# Mutations in an antibody Fv directed at a CBS domain-containing protein

Target, a CBS domain-containing protein: MRSIKVRDCMTPQVITIPPTMEVVEAIRILLENDITAVPVVDENGGLVGILSETDCLQGTLMGGYFSQEGSIVGESMTRDVLTVSPYDDIITAYEHFMKAHAFRVPVIEDSALVGMLSPKDVMSAVLEFYETPTTHKAV

Starting Fv: VH: EVTLKESGPALVKPTQTLTLTCTFSGFSGSVSVVPAGWIRQPPGKALEWLANIGVADQKYYNPSLKNRLTISKDTSKNQVVLTMTNMDPVDTATYYCARLSNSYIKVWGQGTMVTVSS VL: DIQMTQSPSSLSASVGDRVTITCLASEDIRNGLAWYQQKPGKAPKLLIYARRKLQSGVPSRFSGSGSGTDYTLTISSLQPEDFATYYCQQYRANSSTFGGGTKVEIK

Structure prediction before any mutation:
């Protein structure tokens, strides 16, 4: 089996949001852009968290719905963010990702956010590997 | 399903400031929740990226055109605005507004031709 | 500032031909590459993003490949509606660069 790297299946160049954004607005961003999690960055572009669909639901149903106050991203986001390198093997990245309870994982190179990796990205790469043998090489 | 419509002057004199607006419409078309950008194409020439604006108002500009470009959103009108100062005949081009996914262009506007001449 | 070198600048082909267009980046763009089709007098339209992912509604005869600095668009069997100009775009970072374009003409 040929080694597949994170850089081969990651989503490069990602949408990011600030921790001061309202969670309801972040929900609209997730839905409108068809993404399940979004990195949260500070004013300098530093990764400070990740906001998932589950985080959004918890922030709106548990924090905002009953209190009638809006929740901000910084209050609902996951702060302990596991990351991967573009050069990691996808098996290692998947094991890491599963340990983080199926979180979408930011891809970091040299302290910079360079992409995101989701289970769907990994599954698409695995499926393509089994369904598109090397006989499809162009010439 | 989003529709983009560029508007602004078709003719601009050298040294003037160009202001273009792009109105987003249709379902899934709120400028507050999608990234947007501007691209131009001189007649018969290649595409040239101008500027992007992210969902959190992050702004990125083509470095060759630095200090001449300003991109902004007007969420009350559901518009993205491009301002380009000190126009010159070489800036004659079709200007396209774009709805981005990350930084690639998912939806292009129809484009508006801007001519810069005395 | 990442330069994109697209080749050839033009080519002539017949319906049914296999067409290959290449883009070379001046540095690793980590598969942050898109391909666009533009017909005369029209806005471009997205064909491929993330080097190989087909946009919804794009025919399967279009495919993308490559990694690192070298990327390729292939049209496996050229159709009459495919005569157009094609552009690549790198979007590795928060800025982007287009290739110079490839005009595909009827032979």
């Amino acid at each position: 089996m040929r080694s597949i790297k994170v850089r081969d299946c990651m989503t490069p160049q990602v949408i990011t949001i600030p921790p001061t954004m309202e969670v309801v607005e972040a929900i609209r961003i997730l839905l409108e852009n068809d993404i399940t999690a979004v990195p949260v960055v500070d004013e300098n572009g530093g990764l400070v968290g990740i906001l998932s669909e589950t985080d959004c639901l918890q922030g709106t149903l548990m924090g905002g719905y009953f209190s009638q106050e809006g929740s901000i991203v910084g209050e609902s986001m996951t702060r302990d963010v596991l990351t991967v390198s573009p050069y990691d093997d996808i098996i290692t990245a998947y094991e890491h990702f599963m340990k983080a309870h199926a979180f979408r994982v930011p891809v970091i190179e040299d302290s910079a956010l360079v992409g995101m990796l989701s289970p769907k990205d990994v599954m698409s790469a695995v499926l393509e590997f089994y369904e598109t043998p090397t006989t499809h090489k162009a010439v | 399903e989003v529709t983009l419509k560029e508007s602004g002057p078709a003719l601009v004199k050298p040294t003037q400031t160009l202001t273009l607006t792009c109105t987003f419409s249709g379902f899934s078309g709120s400028v507050s929740v999608v990234p947007a950008g501007w691209i131009r194409q001189p007649p018969g020439k290649a595409l040239e990226w101008l500027a992007n604006i992210g969902v959190a108002d992050q702004k990125y500009y083509n470095p060759s055109l630095k200090n001449r470009l300003t991109i902004s959103k007007d969420t009350s009108k559901n518009q993205v605005v491009l301002t380009m100062t000190n126009m010159d005949p070489v800036d004659t081009a079709t200007y396209y507004c774009a709805r981005l996914s990350n930084s690639y262009i998912k939806v292009w506007g129809q484009g508006t031709m801007v001519t810069v001449s005395s | 500032d990442i330069q994109m070198t697209q080749s050839p600048s033009s080519l002539s082909a017949s319906v049914g031909d296999r067409v290959t267009i290449t883009c070379l980046a001046s540095e690793d763009i980590r598969n942050g590459l898109a391909w666009y089709q533009q017909k005369p007098g029209k806005a471009p339209k997205l064909l491929i993003y993330a080097r190989r992912k087909l946009q919804s509604g794009v025919p399967s005869r279009f495919s993308g490949s490559g990694s690192g600095t070298d990327y390729t668009l292939t049209i496996s069997s050229l159709q009459p509606e495919d005569f157009a100009t094609y552009y690549c775009q790198q979007y590795r970072a928060n800025s982007s660069t287009f290739g110079g374009g490839t005009k595909v003409e009827i032979k």

The site spans a helical face (E25 to N33), a loop stretch (M10 to P18) and charged residues including R7, D121 and E128. Binder residues are prefixed H: (heavy) or L: (light), target residues are unprefixed, and numbering is sequential along each chain. All structures and binding effects are computed predictions, not experimental findings.

## Round 1: H:V55→I + L:R51→S

H:V55 rests against I29, and L:R51 hydrogen-bonds to the D8 backbone. With these mutations, the binder ends up binding worse in the prediction. No reliable pose emerges to show which is responsible, and the starting design is retained.

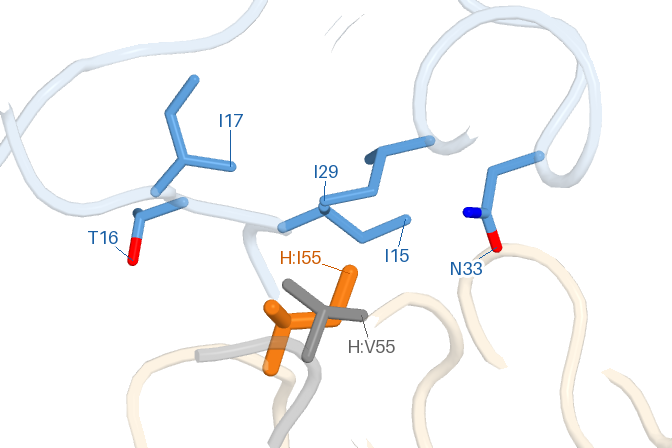
H:V55→I near I15 and I29, with the old side chain gray, the new one orange and target residues blue. In every panel, a dashed line is a polar contact in that particular model; the text counts only contacts that most of the models share.

## Round 2: H:A56→D + L:N94→T

H:A56 touches P18, while L:N94 has no steady partner. The pair leaves a weaker predicted binder. Its placement is uncertain, but a carboxylate may suit the nonpolar proline ring poorly.

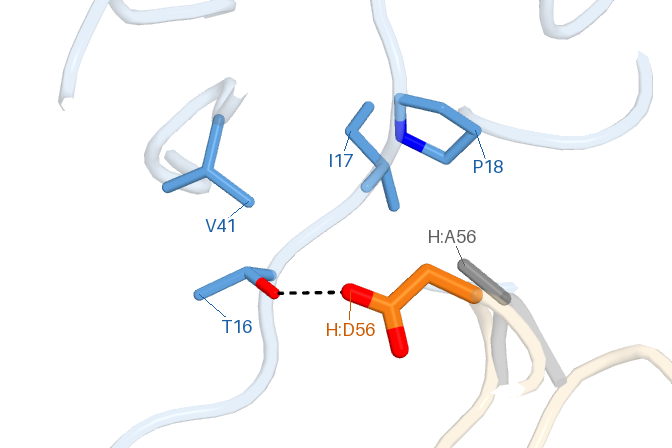
H:A56→D near T16 and P18.

## Round 3: H:R99→K + L:N94→S

H:R99 hydrogen-bonds to the E32 backbone, and L:N94 is unengaged. If so mutated, the binder is expected to bind less strongly. The new contacts are unresolved; lysine may fail to reproduce arginine's hydrogen-bonding geometry.

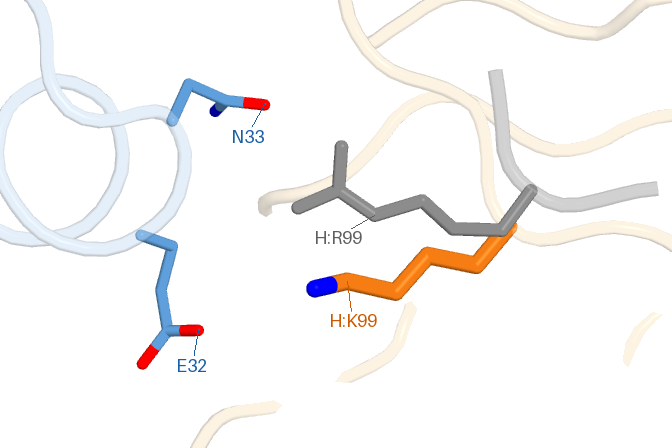
H:R99→K near E32 and N33.

## Round 4: H:S32→R + L:R52→P

H:S32 hydrogen-bonds to E25, and L:R52 forms a salt bridge with E128. With both mutations applied, predicted binding is roughly maintained, and neither is kept. H:R32 pairs with E25, though near the like-charged R28, and L:D28 gains a bridge to R7. These gains may offset the bridge lost by L:P52, which only grazes E128.

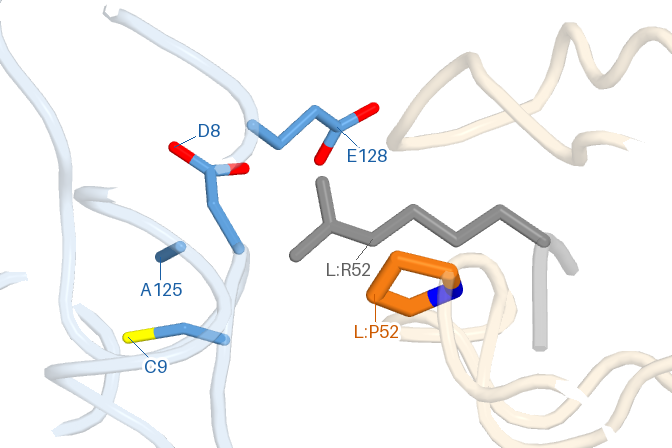
L:R52→P near D8 and E128.

## Round 5: H:N102→T + L:N94→Y

H:N102 skims T11 through I15, while L:N94 lacks a stable contact. As for this pair, the modelled binder ends up binding about as well as before, and the starting design stays. L:Y94 and H:S103 engage Q13, perhaps balancing lost light-chain bonds to R7, E109 and D121.

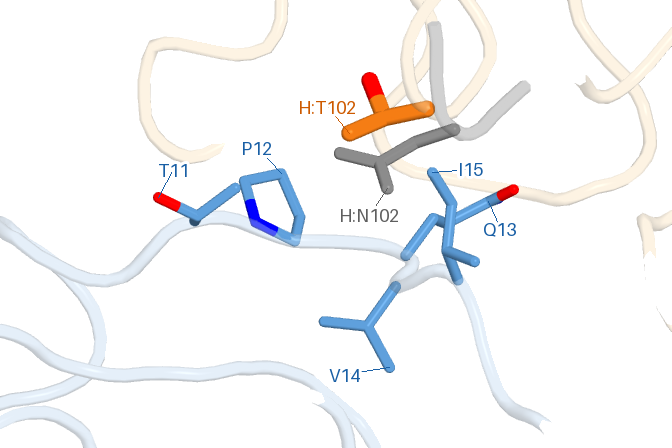
H:N102→T near T11 and Q13.

## Round 6: H:V33→E + H:V55→L

H:V33 nestles among R28, I29 and E32, its backbone bonding to N33; H:V55 also touches I29. These mutations leave a far weaker predicted binder, with no dependable pose. Glutamate plausibly disrupts the nonpolar packing and repels E32, although the leucine may contribute.

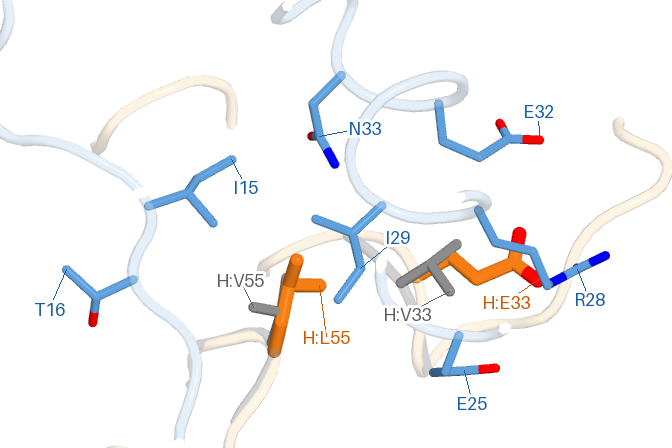
H:V33→E + H:V55→L, overlaid on the earlier pose, near I29 and E32.

## Round 7: H:A56→G + L:R52→N

H:A56 contacts P18, and L:R52 pairs with E128. If both are replaced, the binder is predicted to bind less strongly. The geometry is uncertain. Losing alanine's methyl group may matter, as may losing the E128 bridge without the gains of round 4.

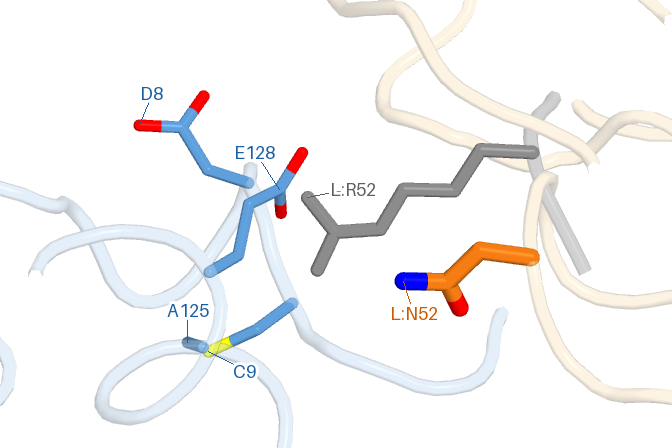
L:R52→N near D8 and E128.

## Round 8: L:N31→H + L:N94→T

L:N31 hydrogen-bonds to the R7 backbone, whereas L:N94 holds nothing steadily. With this pair applied, computed binding is reduced. No trustworthy pose is available to explain why.

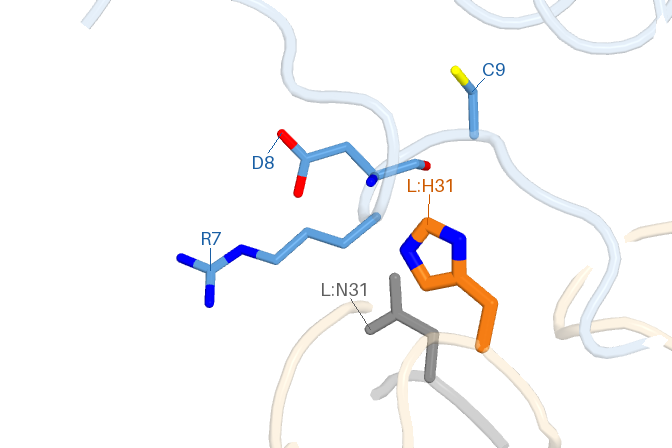
L:N31→H near R7 and D8.

## Round 9: H:V33→E + L:R92→Y

H:V33 lies against R28, I29 and E32; L:R92 has no consistent contact. Here the binder ends up binding far worse in the model, without a settled pose. Two large losses now share H:V33→E, making it the likelier cause.

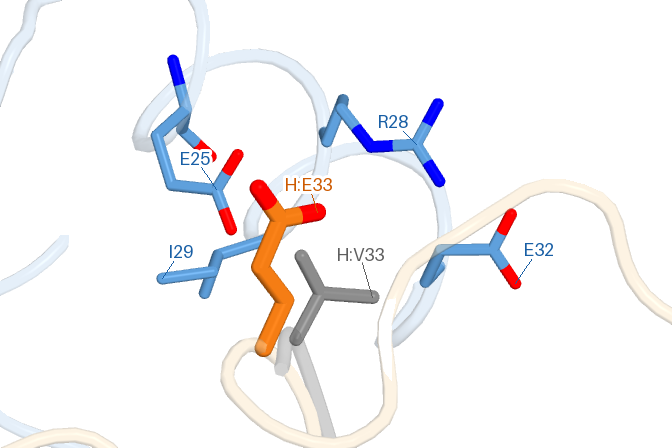
H:V33→E, overlaid on the earlier pose, near R28, I29 and E32.

## Round 10: H:A56→V + L:N94→H

H:A56 sits against P18, and L:N94 has no regular partner. The mutations leave a weaker predicted binder that cannot be placed reliably. Branched valine may fit poorly beside P18, but histidine's effect cannot be separated.

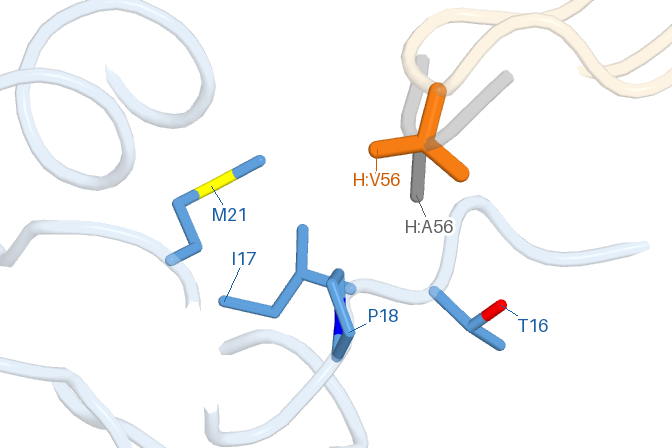
H:A56→V near P18 and M21.

## Round 11: H:V55→A + L:K53→V

H:V55 meets I29, and L:K53 forms a salt bridge with D121. If mutated this way, the binder is expected to bind far less strongly. The pose is undetermined, but the pair probably removes nonpolar packing and a charge attraction together.

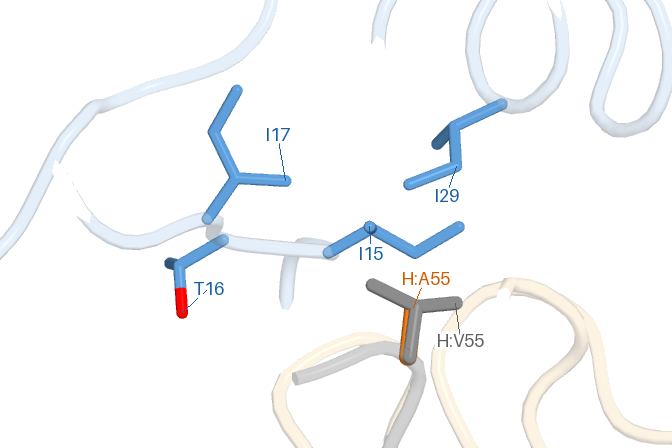
H:V55→A, overlaid on the earlier pose, near I15 and I29.

## Round 12: H:V34→Q + H:N102→W

H:V34 brushes E32 and N33, and H:N102 skims T11 through I15. With these mutations applied, predicted binding is greatly reduced. No clear pose results; tryptophan may be too bulky beside the target loop, or glutamine too polar to replace valine.

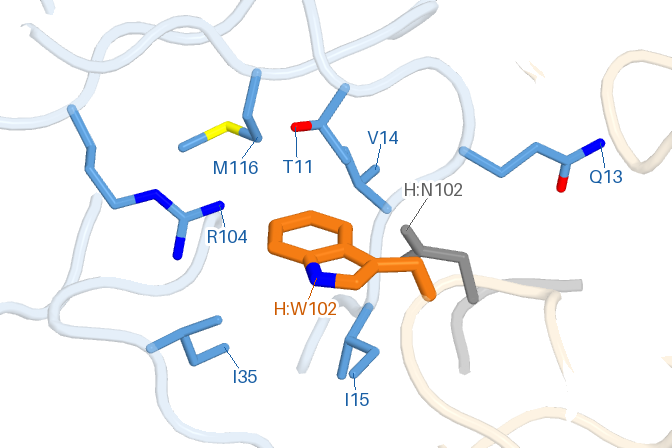
H:N102→W near T11, Q13 and I15.

## Round 13: H:S32→R + H:V34→I

H:S32 hydrogen-bonds to E25, while H:V34 scarcely reaches E32 and N33. As for this pair, the binder ends up binding better in the prediction and becomes the best design so far.

H:R32 lies along E25 and forms a salt bridge with it despite nearby R28, and H:I34 presses against E32. H:R99 gains a hydrogen bond to N33, L:D28 a bridge to R7 and L:R30 contact with V114, while H:P35 leaves I15. Because H:S32→R also appears in the neutral round 4, the advantage may come from isoleucine's extra carbon, from retaining L:R52, or both.

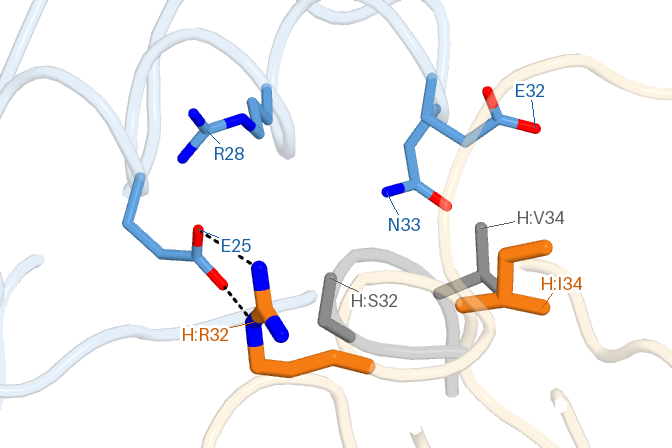
H:S32→R + H:V34→I near E25, R28 and E32.

## Round 14: H:S103→G + L:R92→Y

In the round 13 design, H:S103 rests on Q13, which L:R92 only brushes. The mutations leave a far stronger predicted binder, and both are carried forward.

L:Y92 lies against P12 and hydrogen-bonds through its backbone to Q13, which H:G103 hardly touches. H:N102 trades packing against Q13 for packing against T11 and a bond to the Q13 backbone. L:R30 exchanges V114 for a hydrogen bond to Y87, and L:N31 loses its R7 bond. Aromatic rings pack well against proline, and glycine may make room for Q13, but neither mutation is tested alone.

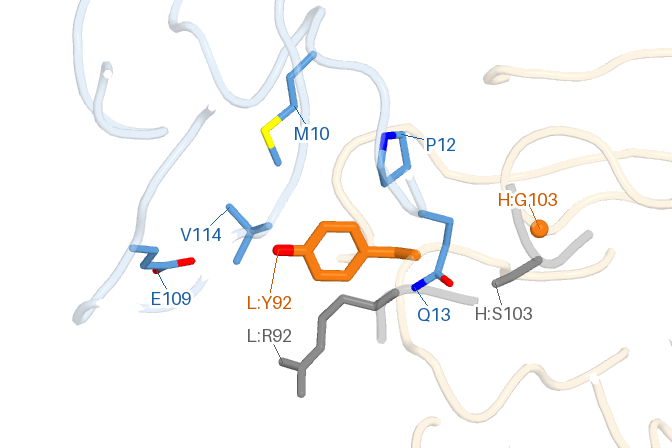
H:S103→G + L:R92→Y near P12 and Q13.

## Round 15: H:A56→D + H:Q58→S

H:A56 now only grazes T16 and P18, while H:Q58 hydrogen-bonds to the side chain and backbone of T16. If so mutated, the round 14 design is predicted to bind far less strongly, and the pair is discarded. H:D56 bonds to T16, but H:S58 seems too short to reach it. Although L:Y91 gains a backbone bond to Q13, H:N102 loses its Q13 bond and L:Y92 leaves P12, suggesting a disturbance along the loop.

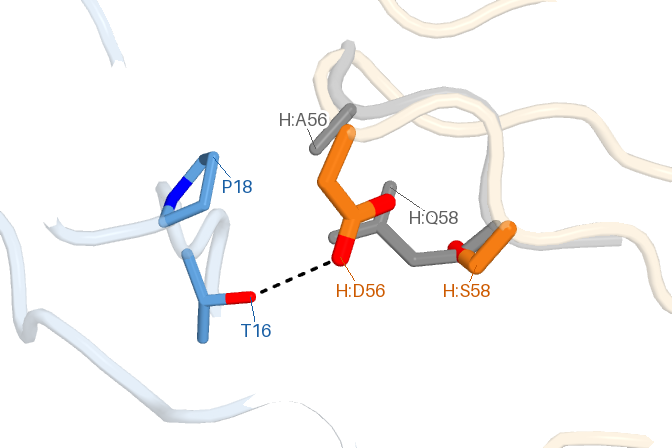
H:A56→D + H:Q58→S near T16 and P18.

## The resulting design and what the target favors

The best design overall comes from round 14 and carries H:S32→R + H:V34→I + H:S103→G + L:R92→Y. It has a confidently modelled interface and is predicted to bind far better than the start.

Final Fv: VH: EVTLKESGPALVKPTQTLTLTCTFSGFSGSVRVIPAGWIRQPPGKALEWLANIGVADQKYYNPSLKNRLTISKDTSKNQVVLTMTNMDPVDTATYYCARLSNGYIKVWGQGTMVTVSS VL: DIQMTQSPSSLSASVGDRVTITCLASEDIRNGLAWYQQKPGKAPKLLIYARRKLQSGVPSRFSGSGSGTDYTLTISSLQPEDFATYYCQQYYANSSTFGGGTKVEIK

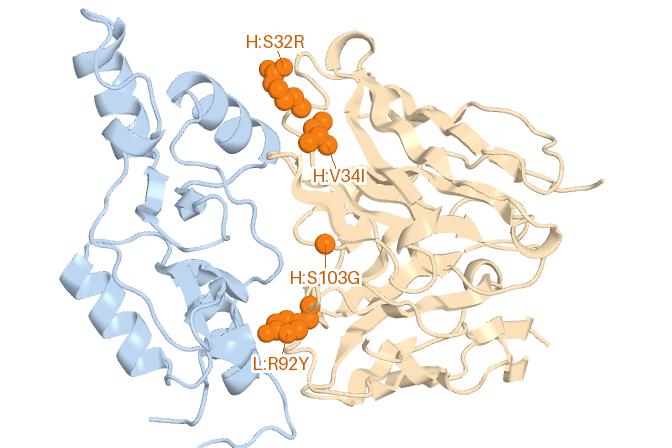
The final complex, with the target pale blue, the binder pale orange and mutated side chains as orange spheres.

On the helix, the predictions favor branched nonpolar side chains (H:V33, H:I34, H:V55) against I29 and E32, with the arginines H:R32 and H:R99 pairing with E25 and E32. Along the loop, they favor aromatic L:Y91 and L:Y92 on P12, amides at H:Q58 and H:N102 for hydrogen bonds to T16 and Q13, and a small H:G103. Complementary charges complete the interface: L:D28 with R7, L:R30 with E109, and L:R51 and L:R52 with E128.

The predictions disfavor glutamate at H:33 and every tested replacement of H:V55 or H:A56. They also suggest caution over shortening H:Q58 or enlarging H:N102. Because all mutations come in pairs, these single-position preferences remain inferences.